# Fitting a nanobody to an acetyltransferase

Our target is an acetyltransferase: MNIRLANKNDAAVLVAIYAPYVEKTAITFEYDVPSMEEFSGRIEKTLERYPYLVAEEEGVILGYAYASTYYGREAYNWAVELSVYVADENRGRGIGKQLYDKLEEILEQQGFVHFLACIALPNDASISFHKKRGYQQVAHFPKIGYKFGCWYDTVWLQKSLDKPARPIKLFKDMNVESEW

Our starting binder is this nanobody: QVQLVESGGGLVQAGGSLRLSCAASGNISNSLLEGWYRQTPGSQRELVATILTLPSSNAGNTNYVDSVKGRFTISGDNAKNTVYLQMSSLKPEDTAVYYCNLLLLGDSGVGGKYYWGQGTQVTVSS

Computed backbone of the complex, before any changes:
């Protein structure tokens, strides 16, 4: 298994992985599956500031992970939200773990200090995954999201590095060519 | 249980055409993505072409690797549970084993699971 940067040509496969989460779960609060073209644009835009990673084996994408803005005000510049989606339920392969290991490594090098995950309840698997990685629950928003005619709680899990605030490097400005 | 069987491979002269077929047995109503990959000895499988099947708002959208754009066409026939790859203007560089692939919705309702055919050899002579 290999972890690499996503690119716009991955959009069809990533849309296919994402679609059941949109249509059949509250794991994402998005209502409609984006078009292949819209998803491609999301990948390219994300890569300006944040890593967007795929896990690949024998040319087949098994899952993906990316980071995104937590909130726009400058005081939040050192916080970042992480997301992961997996295509194959291969137990014991650690697809999510390998994606997150690389994602967190890059984000730390960029200068981010606070890693956040927003998890709609119920989702014991995601909560357990993040807690094993050193994330702790820091917030609970009762009935904050509406989907499928139901209200859903979210929890926020946070992992903070013991690092001072440093200037943030945009992902596009990192020397990724020597690393990838 | 889903099984995929490719057919239509063979030997063809450069500039020729072939049509690959992938017949699926079993229930593929949960198919998310249908695709063709190819592999040469010593290399990883390469994605060649995909067609989205779910959700219906994206159904029929296709994607191709740059080296085959304008020469290959992926299509599906839901009535026959079959995916096709029409290959035209074949080049010696297209010589590979071609694999059919389906990504289906998993039993848990998320994650998806890949299914593969056995592969069919395409050989393009110069």
């Amino acid at each position: 298994m290999n972890i690499r940067l996503a690119n716009k040509n991955d959009a069809a496969v990533l849309v296919a992985i994402y679609a059941p989460y949109v249509e059949k779960t509250a794991i994402t609060f998005e209502y409609d599956v984006p078009s292949m073209e819209e998803f491609s644009g999301r990948i390219e835009k994300t890569l300006e500031r944040y890593p967007y990673l795929v896990a690949e084996e024998e040319g087949v994408i098994l899952g993906y992970a990316y980071a995104s803005t937590y909130y726009g005000r400058e005081a939040y510049n050192w916080a970042v939200e992480l997301s992961v989606y997996v295509a194959d339920e291969n137990r014991g392969r650690g697809i999510g773990k390998q994606l997150y290991d690389k994602l967190e490594e890059i984000l730390e090098q960029q200068g981010f200090v606070h890693f956040l995950a927003c998890i709609a309840l119920p989702n014991d698997a995601s909560i357990s995954f993040h807690k094993k990685r050193g994330y702790q629950q820091v917030a609970h928003f009762p009935k904050i999201g509406y989907k499928f005619g139901c209200w859903y709680d979210t929890v926020w899990l946070q992992k903070s590095l013991d690092k001072p605030a440093r200037p943030i490097k945009l992902f596009k400005d990192m020397n990724v060519e020597s690393e990838w | 249980q889903v099984q995929l069987v490719e057919s239509g491979g063979g030997l063809v002269q450069a500039g020729g055409s072939l049509r690959l077929s992938c017949a699926a047995s079993g229930n593929i109503s949960n198919s998310l993505l249908e695709g063709w990959y190819r592999q040469t000895p010593g290399s990883q499988r390469e994605l060649v072409a995909t067609i989205l099947t779910l959700p219906s708002s994206n159904a029929g959208n296709t994607n191709y690797v740059d080296s085959v754009k304008g020469r290959f066409t992926i299509s599906g026939d839901n009535a026959k549970n079959t995916v096709y790859l029409q290959m035209s203007s074949l080049k010696p560089e297209d010589t590979a084993v071609y694999y059919c692939n389906l990504l289906l919705l998993g039993d848990s309702g998320v994650g998806g699971k890949y299914y593969w055919g056995q592969g069919t050899q395409v050989t393009v002579s110069s």

Numbering runs sequentially along each chain, not by an antibody scheme. Every structure and binding effect here comes from computation rather than measurement.

The site centers on a target helix. The binder's L32 and L33 in CDR1, L52 in CDR2 and L103 in CDR3 together cover target V13, V15, A16 and P20. Nearby, binder Y114 and W116 lie against target V60, on a strand, while CDR3 also reaches the target loop around D88.

## CDR3 along the helix

We begin with L105Y/V110I/Y114I, and predicted affinity drops sharply. Originally, binder L105 rests on target P20 and K24, V110 meets target Y21, and Y114 covers target V60 while hydrogen-bonding to the backbone of target I61. The mutant cannot be placed reliably, so we cannot single out an edit.

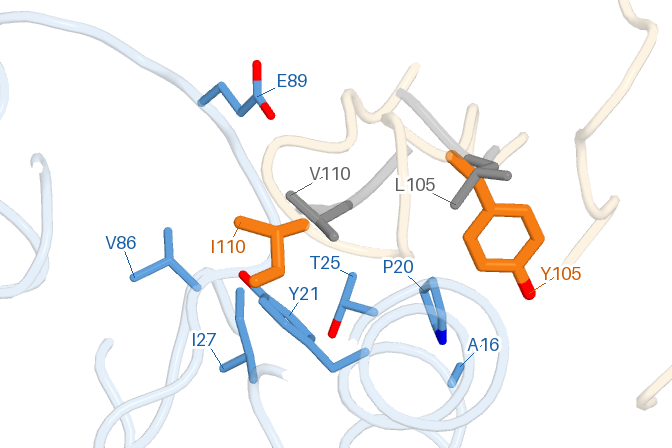
Binder V110I and L105Y are overlaid on the earlier pose near target P20, Y21 and T25, with old side chains gray, new ones orange and target residues blue. Each close-up shows one of several predicted models, with close polar atoms joined by dashes; the text goes by what most predictions agree on, which may be fewer bonds.

Relative to the starting design, S31I/K113Y seems to strongly disfavor complex formation in the model. Neither original residue holds a steady contact with the target, and the mutant has no dependable pose. The contacts leave this loss unexplained.

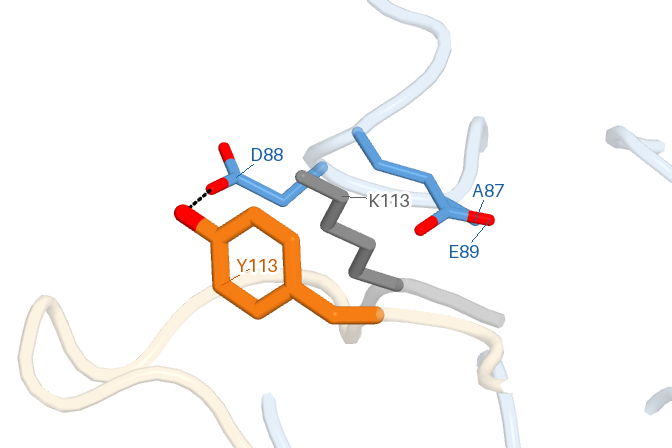
Binder K113Y appears beside target A87, D88 and E89.

For V110P/G112V, the computed verdict is stabilizing for binding. Where binder V110 reaches only target Y21, proline also meets P20 and T25. Binder G112 merely grazes the target loop, whereas valine lies against target A87 and makes a backbone-to-backbone hydrogen bond with it. Both edits may stiffen CDR3 while burying more surface, though we cannot divide the credit. We carry both forward.

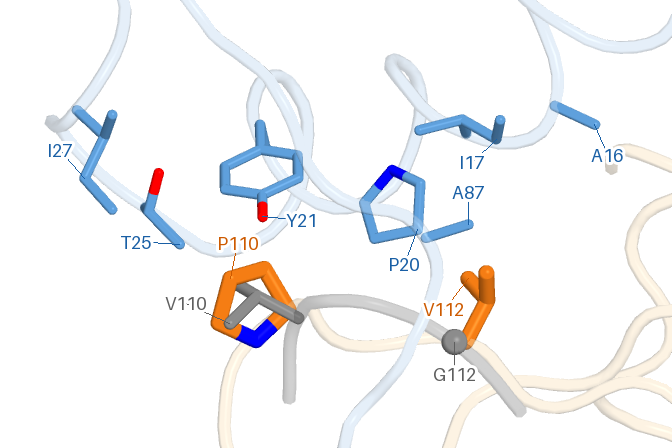
Binder V110P and G112V sit among target P20, Y21, T25 and A87.

## The strand and the loops around the site

Y114K in the binder is expected to lower affinity greatly. Tyrosine offers a broad ring to target V60 and a hydrogen bond to the I61 backbone. No convincing complex emerges with lysine, whose flexible, charged chain is probably a poor substitute on this nonpolar patch.

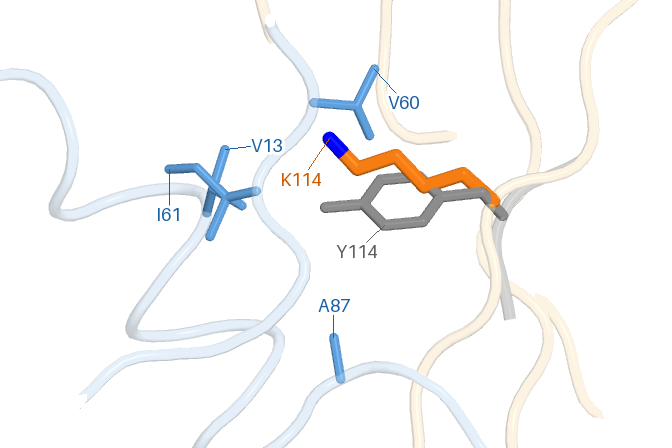
Binder Y114K is overlaid on the earlier pose beside target V60 and I61.

Once L52V/Y114R is introduced, the nanobody becomes a much weaker predicted binder. We shorten a leucine that touches target M36 in the best design so far, and again remove the ring from target V60. The mutant's placement is uncertain, and either edit could be responsible.

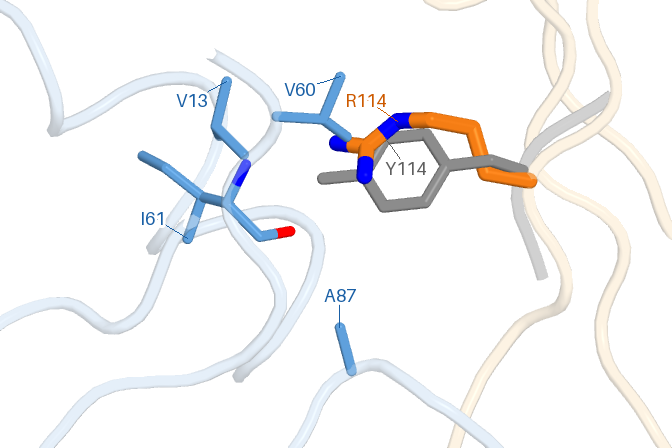
Binder Y114R is overlaid on the earlier pose near target V13, V60 and I61.

Given P110A/G111V, the binder is predicted to bind far worse, and it finds no trustworthy pose. Alanine lacks the ring that meets target P20, Y21 and T25. Binder G111 only brushes target A87 and E89, but a branched valine might strain the loop there.

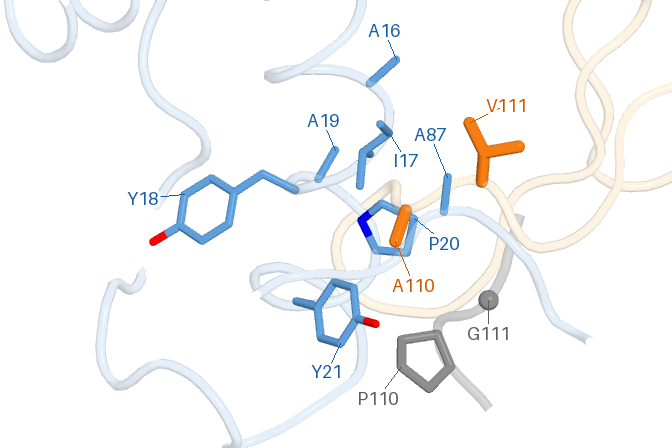
Binder P110A and G111V are overlaid on the earlier pose near target P20, Y21 and A87.

Predicted affinity for T50P/L54W/G106P falls steeply. The original contacts are faint: binder T50 with target A12, L54 with target A19 and V33, and G106 with target E89. Prolines could distort the backbone and tryptophan could crowd the helix, but without a reliable structure these remain guesses.

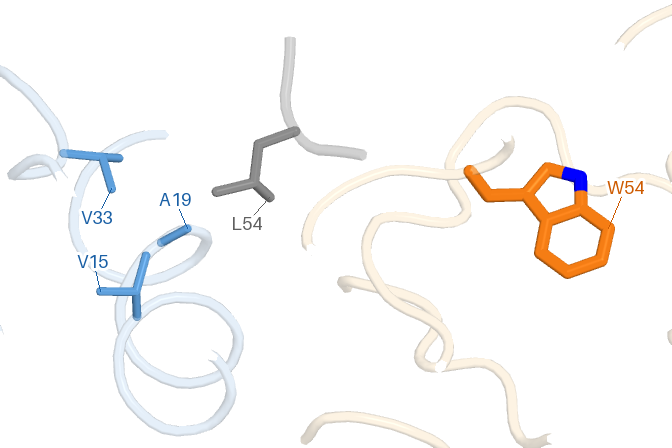
Binder L54W is overlaid on the earlier pose beside target V15, A19 and V33.

Compared with the best design so far, G111R/Y114R strongly disfavors the modelled complex. Binder R114 keeps tyrosine's contacts with target V60 and I61, while R111 just skims target Y21. But the whole nanobody shifts. Despite new contacts elsewhere, binder L33 leaves target A12, V13 and A16, suggesting that keeping local contacts is not enough when the helix is uncovered.

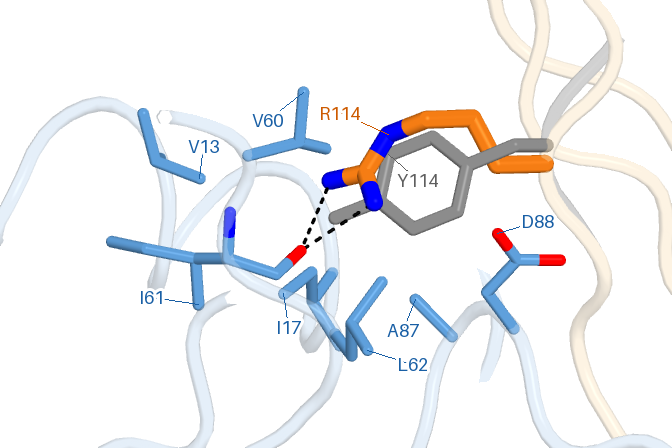
Binder Y114R is shown near target V60 and I61, with the old binder overlaid on the new pose.

Next is L32N/E34K/N58D, computed to be strongly destabilizing for binding. Beforehand, binder L32 covers target P20, N58 hydrogen-bonds to the backbone of target P34 and M36, and E34 has no steady partner on the target. The mutant yields no credible pose. Losing a nonpolar contact may matter, as may the altered charges.

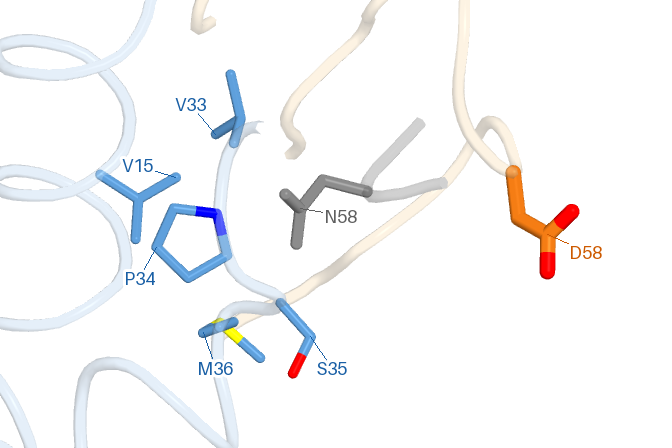
Binder N58D is overlaid on the earlier pose beside target P34, S35 and M36.

## CDR3 between the helix and the acidic loop

P110F alone is expected to cut affinity severely. Proline nestles against target P20, Y21 and T25, whereas the phenylalanine mutant has no well-defined position. Hydrophobicity is apparently insufficient here, and compact size or a constrained backbone probably matters too.

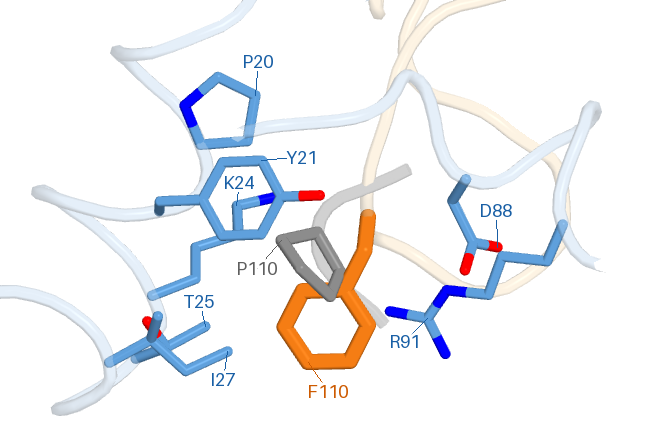
Binder P110F is shown with target P20, Y21 and T25.

With S31I/G111S/K113Y, the nanobody becomes a tighter binder in the model. Binder Y113 lies against target D88, where lysine had no steady contact, and V112 now reaches target P20. Binder S111 only grazes the acidic loop, and I31 has no steady target contact. Recall that S31I/K113Y fares badly on the starting design, so the difference may lie in S111, the remodelled CDR3, or both. We keep all three edits.

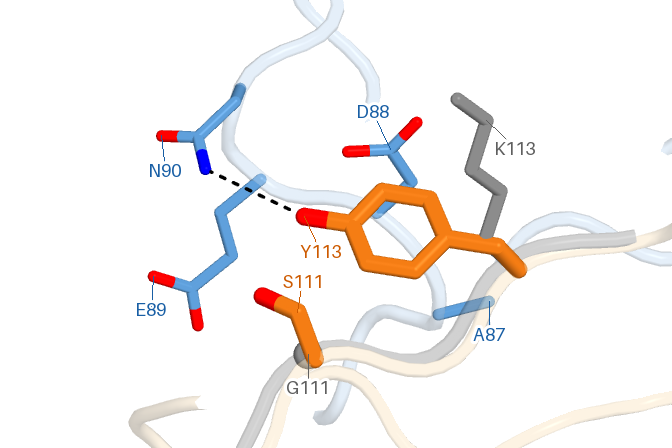
Binder G111S and K113Y lie beside target A87, D88, E89 and N90.

## CDR2 and the wider interface

If we introduce L32N/P55S/Y114R, predicted binding is much worse. Binder N32 trades target P20 for A16, gaining a hydrogen bond to its backbone, and S55 largely gives up proline's contacts with target E23 and V33. Binder R114 still reaches the strand, but V112 loses target I17 and its hydrogen bond with target A87. The damage appears to be distributed.

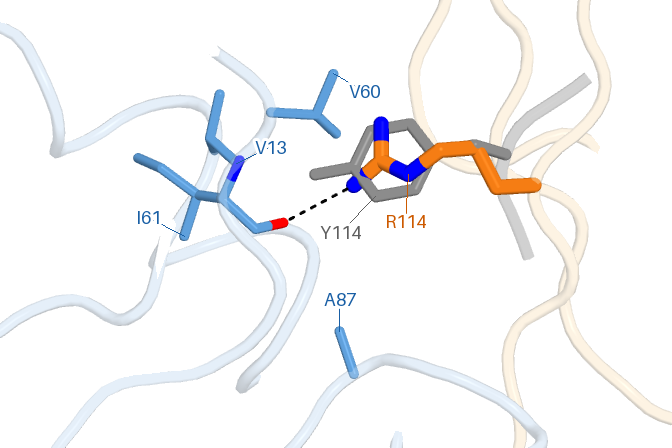
Binder Y114R is shown with target V13, V60, I61 and A87.

Predicted affinity for N58E stays about the same. Asparagine touches target S35 and hydrogen-bonds to the backbone of P34 and M36, while glutamate makes no lasting contact. Those bonds therefore look dispensable, although a new contact between binder L54 and target A19 may compensate. We retain N58.

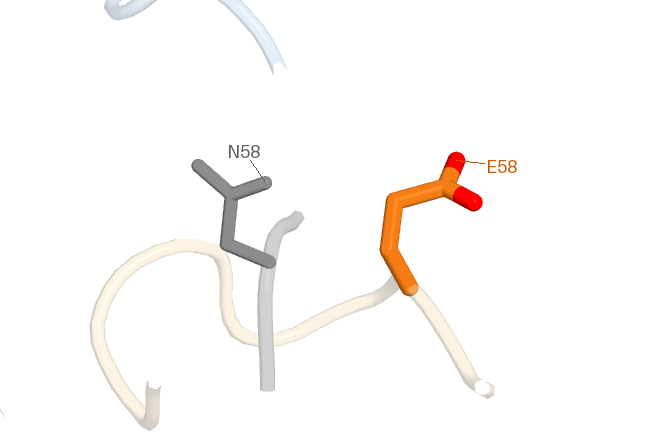
Binder N58E is shown with the old binder overlaid on the new pose and no target residue near enough to draw.

Against the best design so far, N58Y/P110V/S111R seems to disfavor the computed complex heavily. Binder Y58 spreads across target V33, P34 and S35, and R111 meets target E89. However, V110 lacks proline's contact with target P20, and binder L52 and V112 lose target V15 and I17, respectively. Gains on the loops apparently cannot repay losses on the helix.

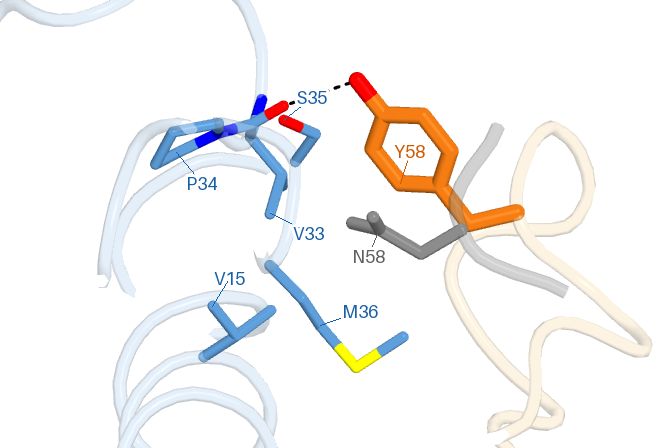
Binder N58Y appears beside target V33, P34, S35 and M36.

## The flanks of CDR3

For L105A, the prediction is stabilizing for binding. Leucine rests on target P20 and K24, which alanine hardly reaches. In exchange, the backbone of binder G106 hydrogen-bonds to target K24, and binder L32 gains target A16. Removing bulk plausibly lets the loop settle closer. We carry this edit forward.

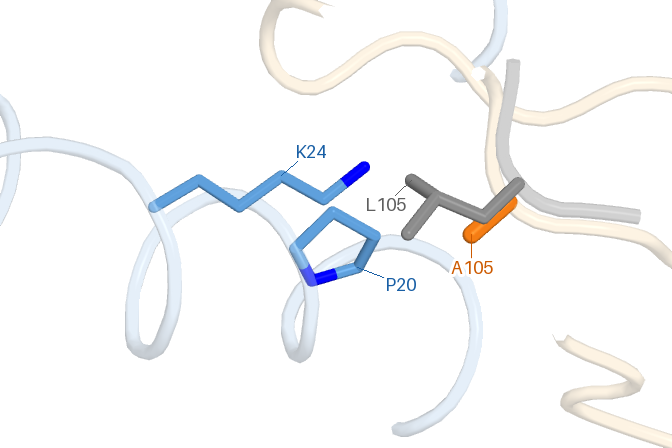
Binder L105A is shown beside target P20 and K24.

Y114L is expected to lower affinity substantially. Leucine still covers target V60, but the hydrogen bond to target I61 disappears. The binder's framework also loosens, as Q44 leaves target G59 and R45 loses its backbone bond with target E58. This position seems to need tyrosine's combination of ring and polar tip.

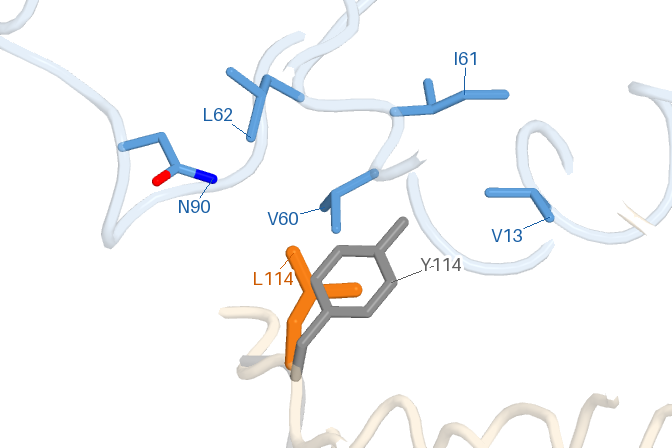
Binder Y114L is shown near target V60, I61 and L62.

Once S111N/Y113N is introduced, the modelled binder is neither appreciably tighter nor weaker. Binder N111 preserves the hydrogen bond that serine now makes to the backbone of target E89. It also picks up target D88, from which N113 mostly withdraws. The changes may cancel, and we keep neither.

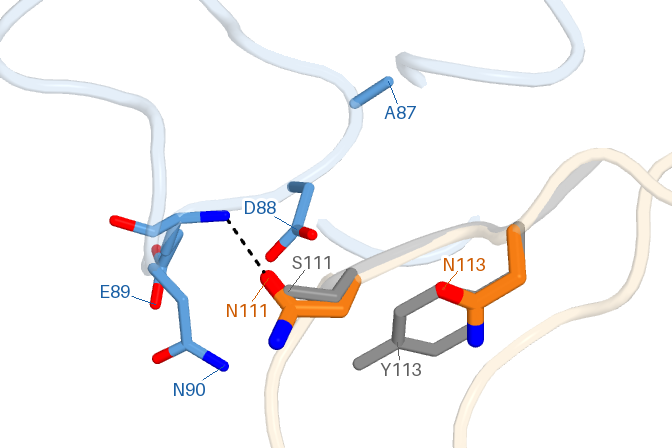
Binder S111N and Y113N sit beside target D88, E89 and N90.

## What this surface asks of a binder

The best design overall carries S31I/L105A/V110P/G111S/G112V/K113Y, with a confidently modelled interface and far better predicted binding than the start: QVQLVESGGGLVQAGGSLRLSCAASGNISNILLEGWYRQTPGSQRELVATILTLPSSNAGNTNYVDSVKGRFTISGDNAKNTVYLQMSSLKPEDTAVYYCNLLLAGDSGPSVYYYWGQGTQVTVSS

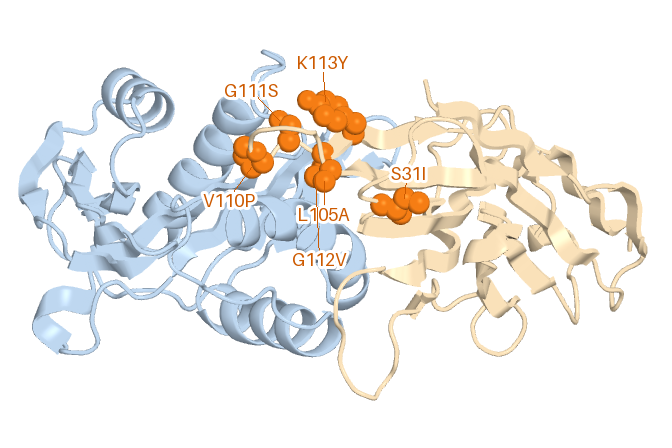
The whole final complex shows the target in pale blue and the binder in pale orange, with side chains changed from the start as orange spheres.

The predictions favor a nonpolar cover over the target helix, supplied by binder L32, L33 and L52. In CDR3, they favor compact proline at 110 against target P20, Y21 and T25, together with valine at 112, which bridges the helix and target A87. A small residue at binder position 105 appears to let the neighboring backbone engage target K24.

At the strand, they favor binder Y114, covering target V60 alongside W116 and hydrogen-bonding to target I61. There is more latitude elsewhere: binder position 58 accepts glutamate, and 111 and 113 accept asparagines together.

They disfavor every tested mutant that replaces binder Y114 or P110, makes L32 polar, or puts valine or arginine at 111, although only Y114K, Y114L and P110F isolate the cause. Above all, the predictions suggest avoiding new peripheral contacts that come at the expense of covering the helix.